# Reviewing a minibinder for a HicB-like antitoxin domain

An exposed strand edge beside a helix poses two chemical problems at once. The strand offers backbone groups that need well-aligned hydrogen-bond partners, while the helix presents an aromatic ring among polar side chains, which are costly to take out of water. This site belongs to a HicB-like antitoxin domain-containing protein from unclassified Armatimonadota, and the binder has 75 residues. Every structure and outcome here is computed, and nothing rests on binding measurements.

Target sequence: MIRRYKVEVTTNNTGWVSVRVPAVPGVHAEAHTREQALQFAATSVSSHLKSTAASGGQVPDSDVDAIVVDV

Starting binder: MKYLRIRFNYDTGEVVIKDPPEGVSEEVIELAKDLAKKMAEKFPDAKNLQGNIYMRSPDGEEHVFRFEFPPEDDQ

Predicted structure:
């Protein structure tokens, strides 16, 4: 199942790129480059939401402007 | 907060967690390994793949997964 989530991308004080996903507040990622940070975020959210679904938890609905993740 | 240092050996496909802190559950260890394998698949020629994933685990504890690919050899 493919879900789409909005992301917030910032550069932190170490010069790394930080990516947060407002729909999934328990997960965020950062990396040396924007491309890597976005991929870390997508992989993290996918793994986190699969675990949530397996435990009977609710997976958030897709956002309109979003990254694509597999849950 | 528990901090895991995660390395991947591209030659063997093995994930190594360096000096894991006490009390890290097997579930979290398996999650770290899965994340490492997936990141290695996305960046199979990783010259400078460094990053952190911050994740709340199912038991409510927050973990930091630090990735360094390729790992720095301290030999």
């Amino acid at each position: 199942m493919i879900r789409r989530y909005k992301v917030e991308v910032t550069t932190n004080n170490t010069g790394w790129v930080s990516v947060r996903v407002p729909a999934v507040p328990g997960v965020h990622a950062e990396a040396h480059t924007r491309e890597q940070a976005l991929q870390f975020a997508a992989t993290s959210v996918s793994s986190h939401l699969k675990s949530t679904a397996a435990s009977g938890g609710q997976v958030p609905d897709s956002d309109v402007d979003a990254i694509v993740v597999d849950v | 907060m528990k901090y895991l240092r995660i390395r991947f050996n591209y030659d063997t496909g093995e994930v190594v967690i360096k000096d894991p802190p006490e009390g890290v559950s097997e579930e979290v260890i398996e999650l770290a390994k899965d994340l490492a394998k997936k990141m290695a698949e996305k960046f199979p020629d990783a010259k400078n793949l460094q990053g952190n994933i911050y994740m709340r685990s199912p038991d409510g504890e927050e973990h930091v997964f630090r990735f360094e690919f390729p790992p720095e050899d301290d030999q």

At the start, the binder's third strand pairs with the backbone of target Gly26, His28 and Glu30. Its first helix lies against target Gln39 and Thr43, and binder Met39, Leu49, Ile53 and Phe67 meet target Phe40. Each mutant is made from the running best and compared with it.

## E27F, L49R and F67I

With E27F, L49R and F67I, the mutant comes out behind the starting design in the prediction. Binder Arg49 keeps target Gln36 but loses Phe40, Ile67 makes no steady contact, and Phe27 only grazes target Ser51. Uncovering the target's ring is a likely cost, though no change is tested alone.

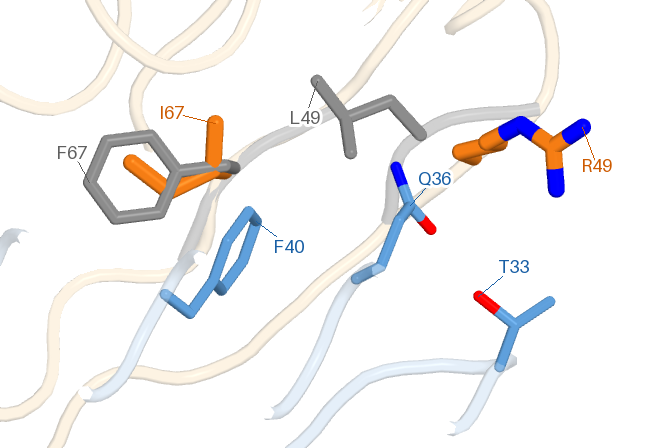
L49R and F67I near target Gln36 and Phe40, with old side chains in gray, new ones in orange and target residues in blue. Dashes in these pictures mark polar contacts in a single prediction; some don't hold up in repeat predictions, and the text doesn't count them.

## L31M and I53V

L31M and I53V come out ahead in the prediction and are carried forward. Binder Met31 rests on target Ser47, which leucine hardly reached. Val53 keeps target Phe40 and Ser44, while binder Leu35 gains Ser44 and Met39 loses target Thr43. Longer reach at one position and less bulk at the other may let the surfaces settle together.

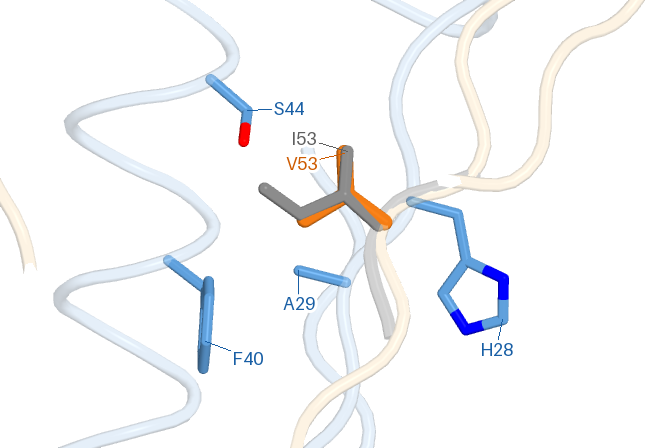
I53V beside target Ala29, Phe40 and Ser44.

## L35Q and V53M

The prediction puts L35Q with V53M far behind. Binder Gln35 trades packing against target Thr43 and Ser44 for a hydrogen bond to Ser47, and binder Met53 keeps Ser44 but loses target Phe40. The new bond apparently cannot repay the loss of nonpolar packing.

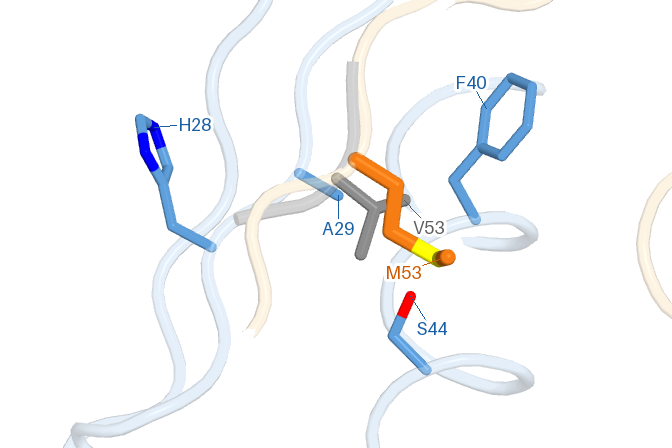
V53M among target His28, Ala29, Phe40 and Ser44.

## E41K, G51A and M55I

Together, E41K, G51A and M55I come out level and are not kept. Binder Ala51 sets a methyl group against target Ala31 and Phe40, which glycine only brushed. Ile55 holds target Val27 and His48 but loses Ser44, and binder Lys41, like the glutamate before it, has no steady contact. Gains and losses may cancel.

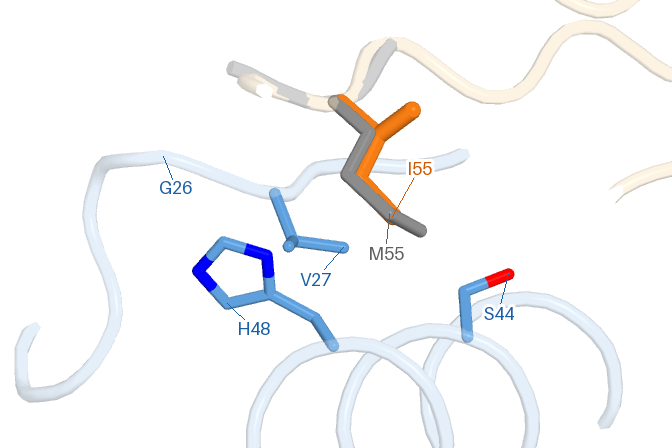
M55I with target Val27, Ser44 and His48.

## L49I and Y54E

L49I with Y54E ties in the prediction, so the running best stands. Binder Ile49 adds target Gln36 to its Phe40 contact. Glu54 keeps the backbone bond to target His28 but loses tyrosine's side-chain contacts with His28 and Glu30, and the side chain of binder Asn52 also leaves Glu30. The contacts do not explain why these losses cost so little.

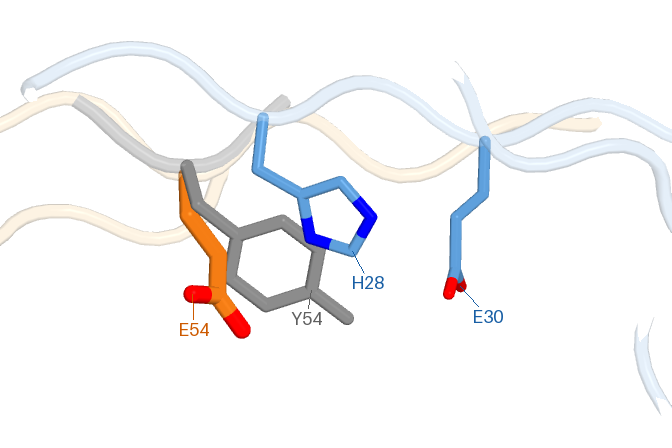
Y54E opposite target His28 and Glu30.

## E27H and L35T

The mutant carrying E27H and L35T is also level and is set aside. Binder His27 hydrogen-bonds to target Ser51, as glutamate did. Thr35 keeps target Thr43 and exchanges Ser44 for Phe40, suggesting that a small branched side chain can fit here despite its hydroxyl.

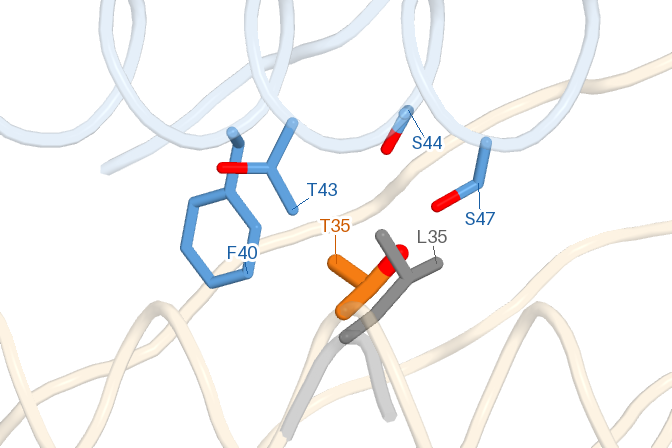
L35T facing target Phe40, Thr43, Ser44 and Ser47.

## Q50S, N52L and R56V

Q50S, N52L and R56V leave the prediction about where it was, and none is retained. Binder Ser50 only skims target Trp16, where glutamine packed, and binder positions 52 and 54 lose their side-chain hydrogen bonds to target Glu30. Leu52 and Val56 preserve the backbone bonds to target Glu30 and Gly26, which may explain the tolerance.

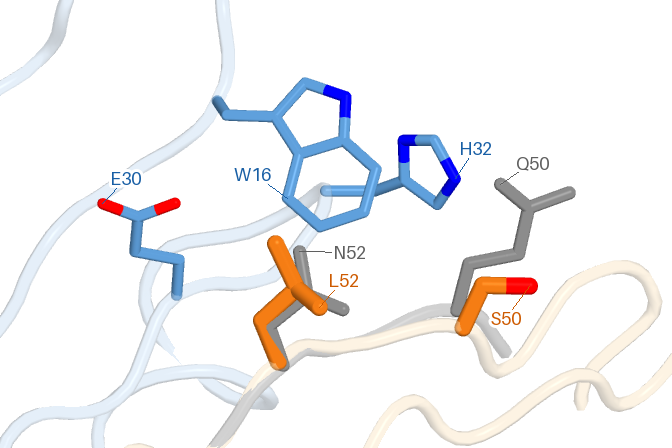
Q50S and N52L near target Trp16, Glu30 and His32.

## L35I, G51A and Y54F

Combining L35I, G51A and Y54F moves the mutant ahead in the prediction, making it the running best. Binder Ile35 adds target Phe40 and Ser47 to leucine's contacts with Thr43 and Ser44. Binder Ala51 again meets target Ala31 and Phe40, while Phe54 stays against target His28 and Glu30 without the hydroxyl's hydrogen bond. Elsewhere, binder Lys42 gains a hydrogen bond to target Gln39. Fuller enclosure of Phe40 is a plausible reason, but the credit belongs to the combination.

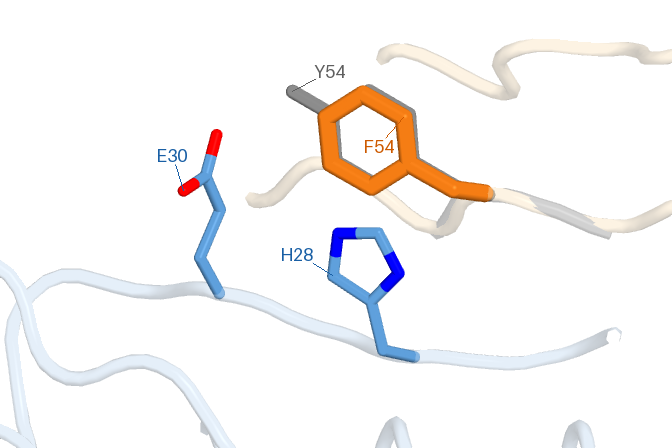
Y54F alongside target His28 and Glu30.

## Q50S and N52L

On this background, Q50S and N52L finish even with the running best and are dropped. Binder Ser50 keeps target Trp16 but loses His32. Leu52 gives up packing against target Glu30 while holding the backbone bond, again suggesting that the side chain matters little at binder position 52.

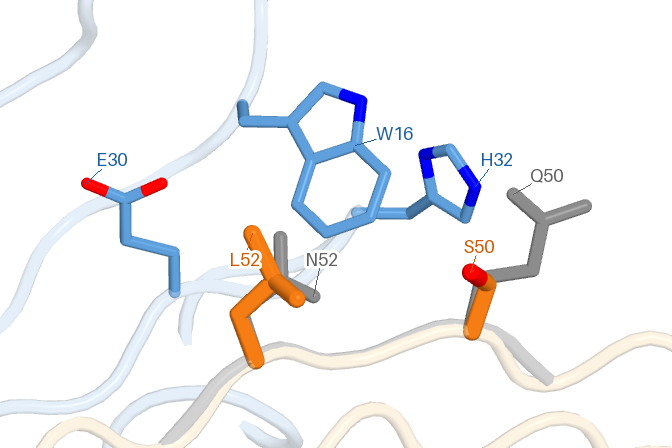
N52L and Q50S with target Trp16, Glu30 and His32.

## I17V and R56T

Neither ahead nor behind, the mutant with I17V and R56T leaves the running best in place. Binder position 17 has no steady target contact in either form. Thr56 loses arginine's packing against target Gly26 but keeps the backbone bond, which needs no long side chain.

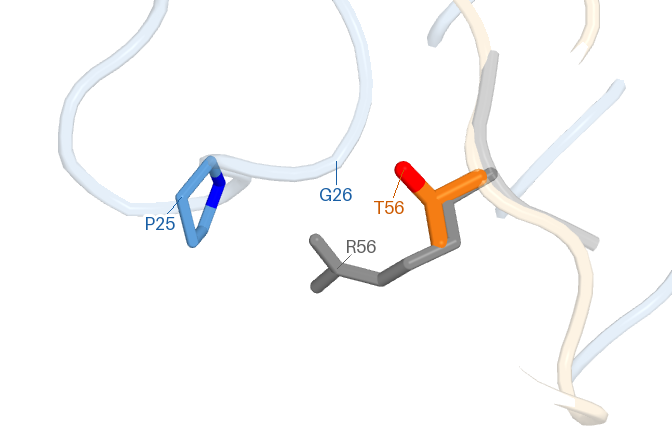
R56T next to target Pro25 and Gly26.

## K38E and F67R

K38E with F67R falls far behind in the prediction. No reliable bound arrangement emerges, so new contacts cannot be read. Binder Lys38 had touched target Thr43 near target Lys50, where glutamate might relieve repulsion, and binder Phe67 had covered target Phe40. A charge in that nonpolar cluster is the likelier problem, although the changes are not separated.

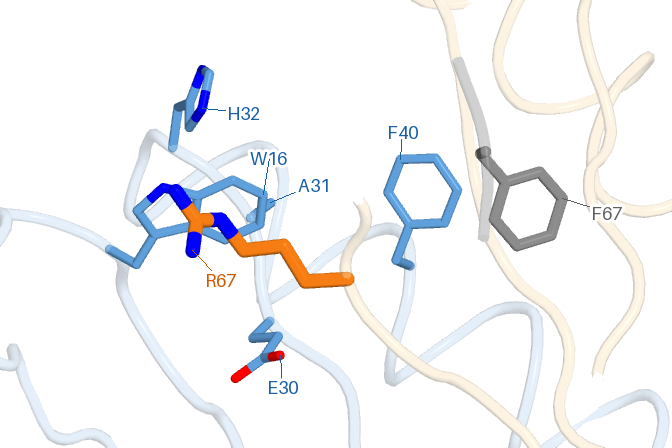
F67R laid onto the earlier design's pose, near target Trp16, Ala31 and Phe40.

## Q50E and F54Y

Q50E and F54Y come out level and are not adopted. Binder Glu50 keeps target Trp16 and His32 and adds a hydrogen bond to the latter, while Tyr54 restores the bond to target Glu30. Such bonds may earn little because they replace bonds to water.

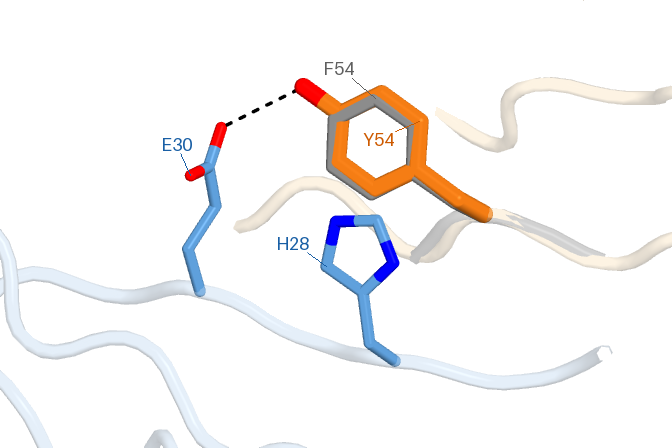
F54Y beside target His28 and Glu30.

## D34S and K42Q

The prediction scarcely moves with D34S and K42Q, and the running best stays. Binder Ser34 loses a glancing contact with target Ser47. Gln42 both touches and hydrogen-bonds to target Gln39, as lysine did, so the positive charge seems dispensable.

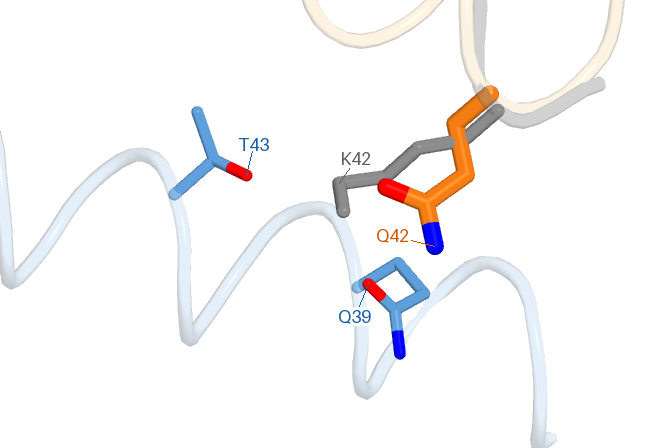
K42Q near target Gln39 and Thr43.

## F67T

F67T alone puts the mutant far behind in the prediction. Binder Thr67 still touches target Phe40, but binder Val53 loses target Ser44 and Lys42 loses its bond to target Gln39. Merely reaching Phe40 seems insufficient. The large ring probably also supports the surrounding packing, which fits the setbacks of the mutants carrying isoleucine or arginine here.

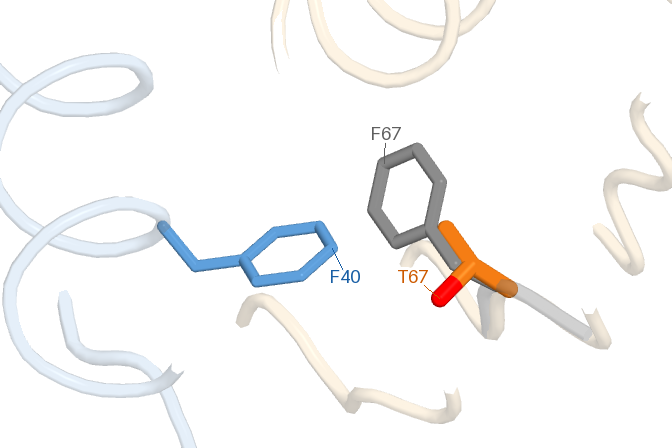
F67T facing target Phe40.

## Q50P and S57M

Q50P with S57M comes out ahead in the prediction, and both join the running best. Direct contacts do not explain this: binder Pro50 only brushes target Trp16 and His32, where glutamine packed, and position 57 has no steady contact before or after.

Elsewhere, binder Leu49 shifts its packing from target Gln36 and Phe40 to His32 and gains a backbone hydrogen bond to Gln36. Binder Phe69 arrives at Phe40, and Met39 loses target Thr43. Proline may favor a different loop shape, though Met57 could contribute too.

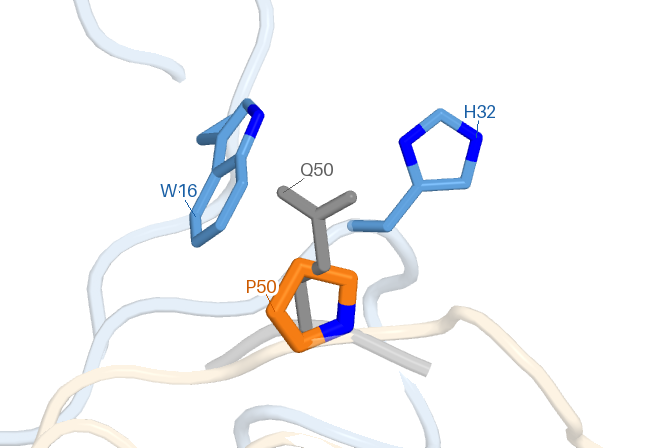
Q50P beside target Trp16 and His32.

## A46V

The single change A46V comes out ahead in the prediction and is kept. Binder Val46 reaches target Gln36, where alanine made no steady contact, as binder Phe43 leaves that residue. The added packing appears to outweigh a new approach between the negative charges of binder Asp45 and target Glu35.

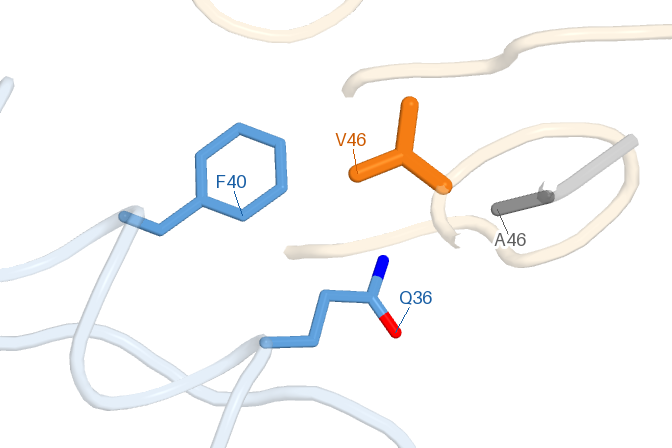
A46V with target Gln36 and Phe40.

## F54L and R56K

F54L and R56K land behind the running best. Binder Leu54 keeps its backbone bond but loses the ring's packing against target His28 and Glu30, and Val53 shifts from target Ser44 to Ala29. Binder Lys56 reproduces arginine's contacts with target Gly26 and His48, so suspicion falls on the lost ring. However, the earlier Glu54 mutant was level, so any need for a ring may depend on context.

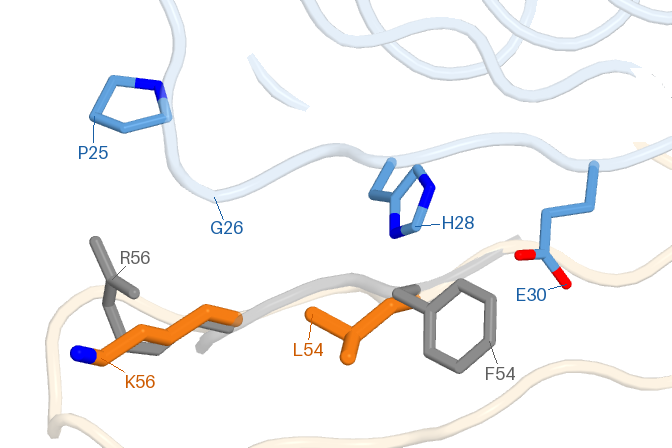
F54L and R56K along target Pro25, Gly26, His28 and Glu30.

## V46A and R56S

With V46A and R56S, the mutant comes out behind in the prediction. Binder Ala46 loses target Gln36, and Ser56 keeps target Gly26 but loses the backbone hydrogen bond to target His48. Renewed contact between binder Lys42 and target Gln39 does not compensate. Undoing the helpful valine could explain the result, leaving serine's share uncertain.

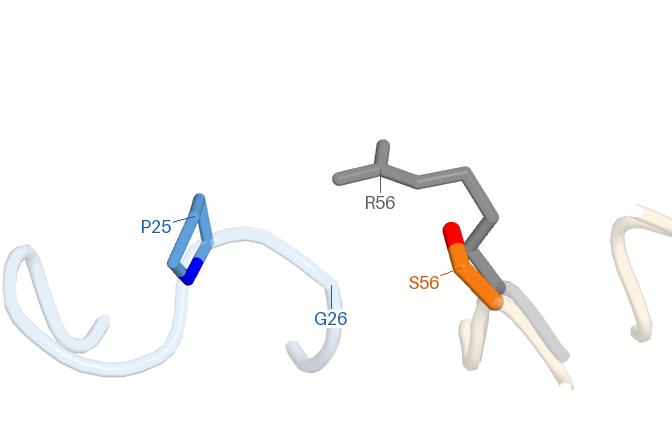
R56S next to target Pro25 and Gly26.

## The design with L31M, L35I, A46V, Q50P, G51A, I53V, Y54F and S57M

The overall best is the mutant produced by A46V. It comes out far ahead of the start in the prediction, with a confidently modelled interface.

Final binder: MKYLRIRFNYDTGEVVIKDPPEGVSEEVIEMAKDIAKKMAEKFPDVKNLPANVFMRMPDGEEHVFRFEFPPEDDQ

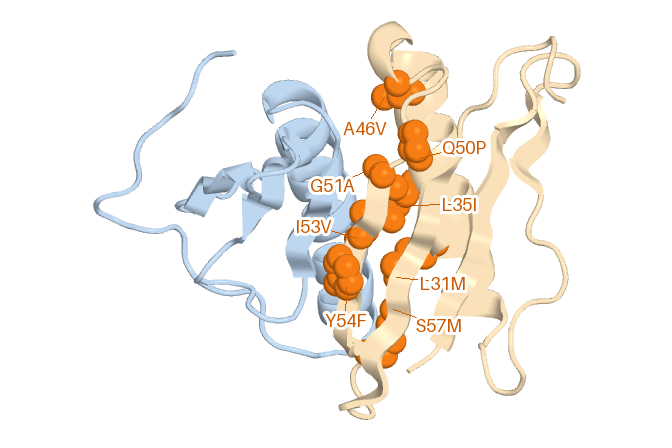
The whole final complex, with the target in pale blue, the binder in pale orange and side chains that differ from the start as orange spheres.

## What this target wants from a binder

Above all, the predictions favor a nonpolar enclosure for target Phe40, supplied by binder Ile35, Met39, Ala51, Val53, Phe67 and Phe69. The evidence is clearest for a large aromatic ring at 67. Branched side chains at 35 and 53 and a methyl at 51 are favored within combinations, as is Met31 against target Ser47.

The favored designs also pair binder positions 52, 54 and 56 with the backbone of target Glu30, His28 and Gly26, with binder Met55 against target Val27, Ser44 and His48. Side chains can vary at binder positions 52 and 56, while an aromatic ring is the safer choice at 54. In the preceding loop, the predictions favor valine at 46 against target Gln36, and proline at 50 when accompanied by Met57.

They argue against a small or charged residue at binder position 67, against combining glutamine at 35 with methionine at 53, and more broadly against trading away packing around Phe40. Extra side-chain hydrogen bonds to target Glu30 and His32 bring no clear predicted gain.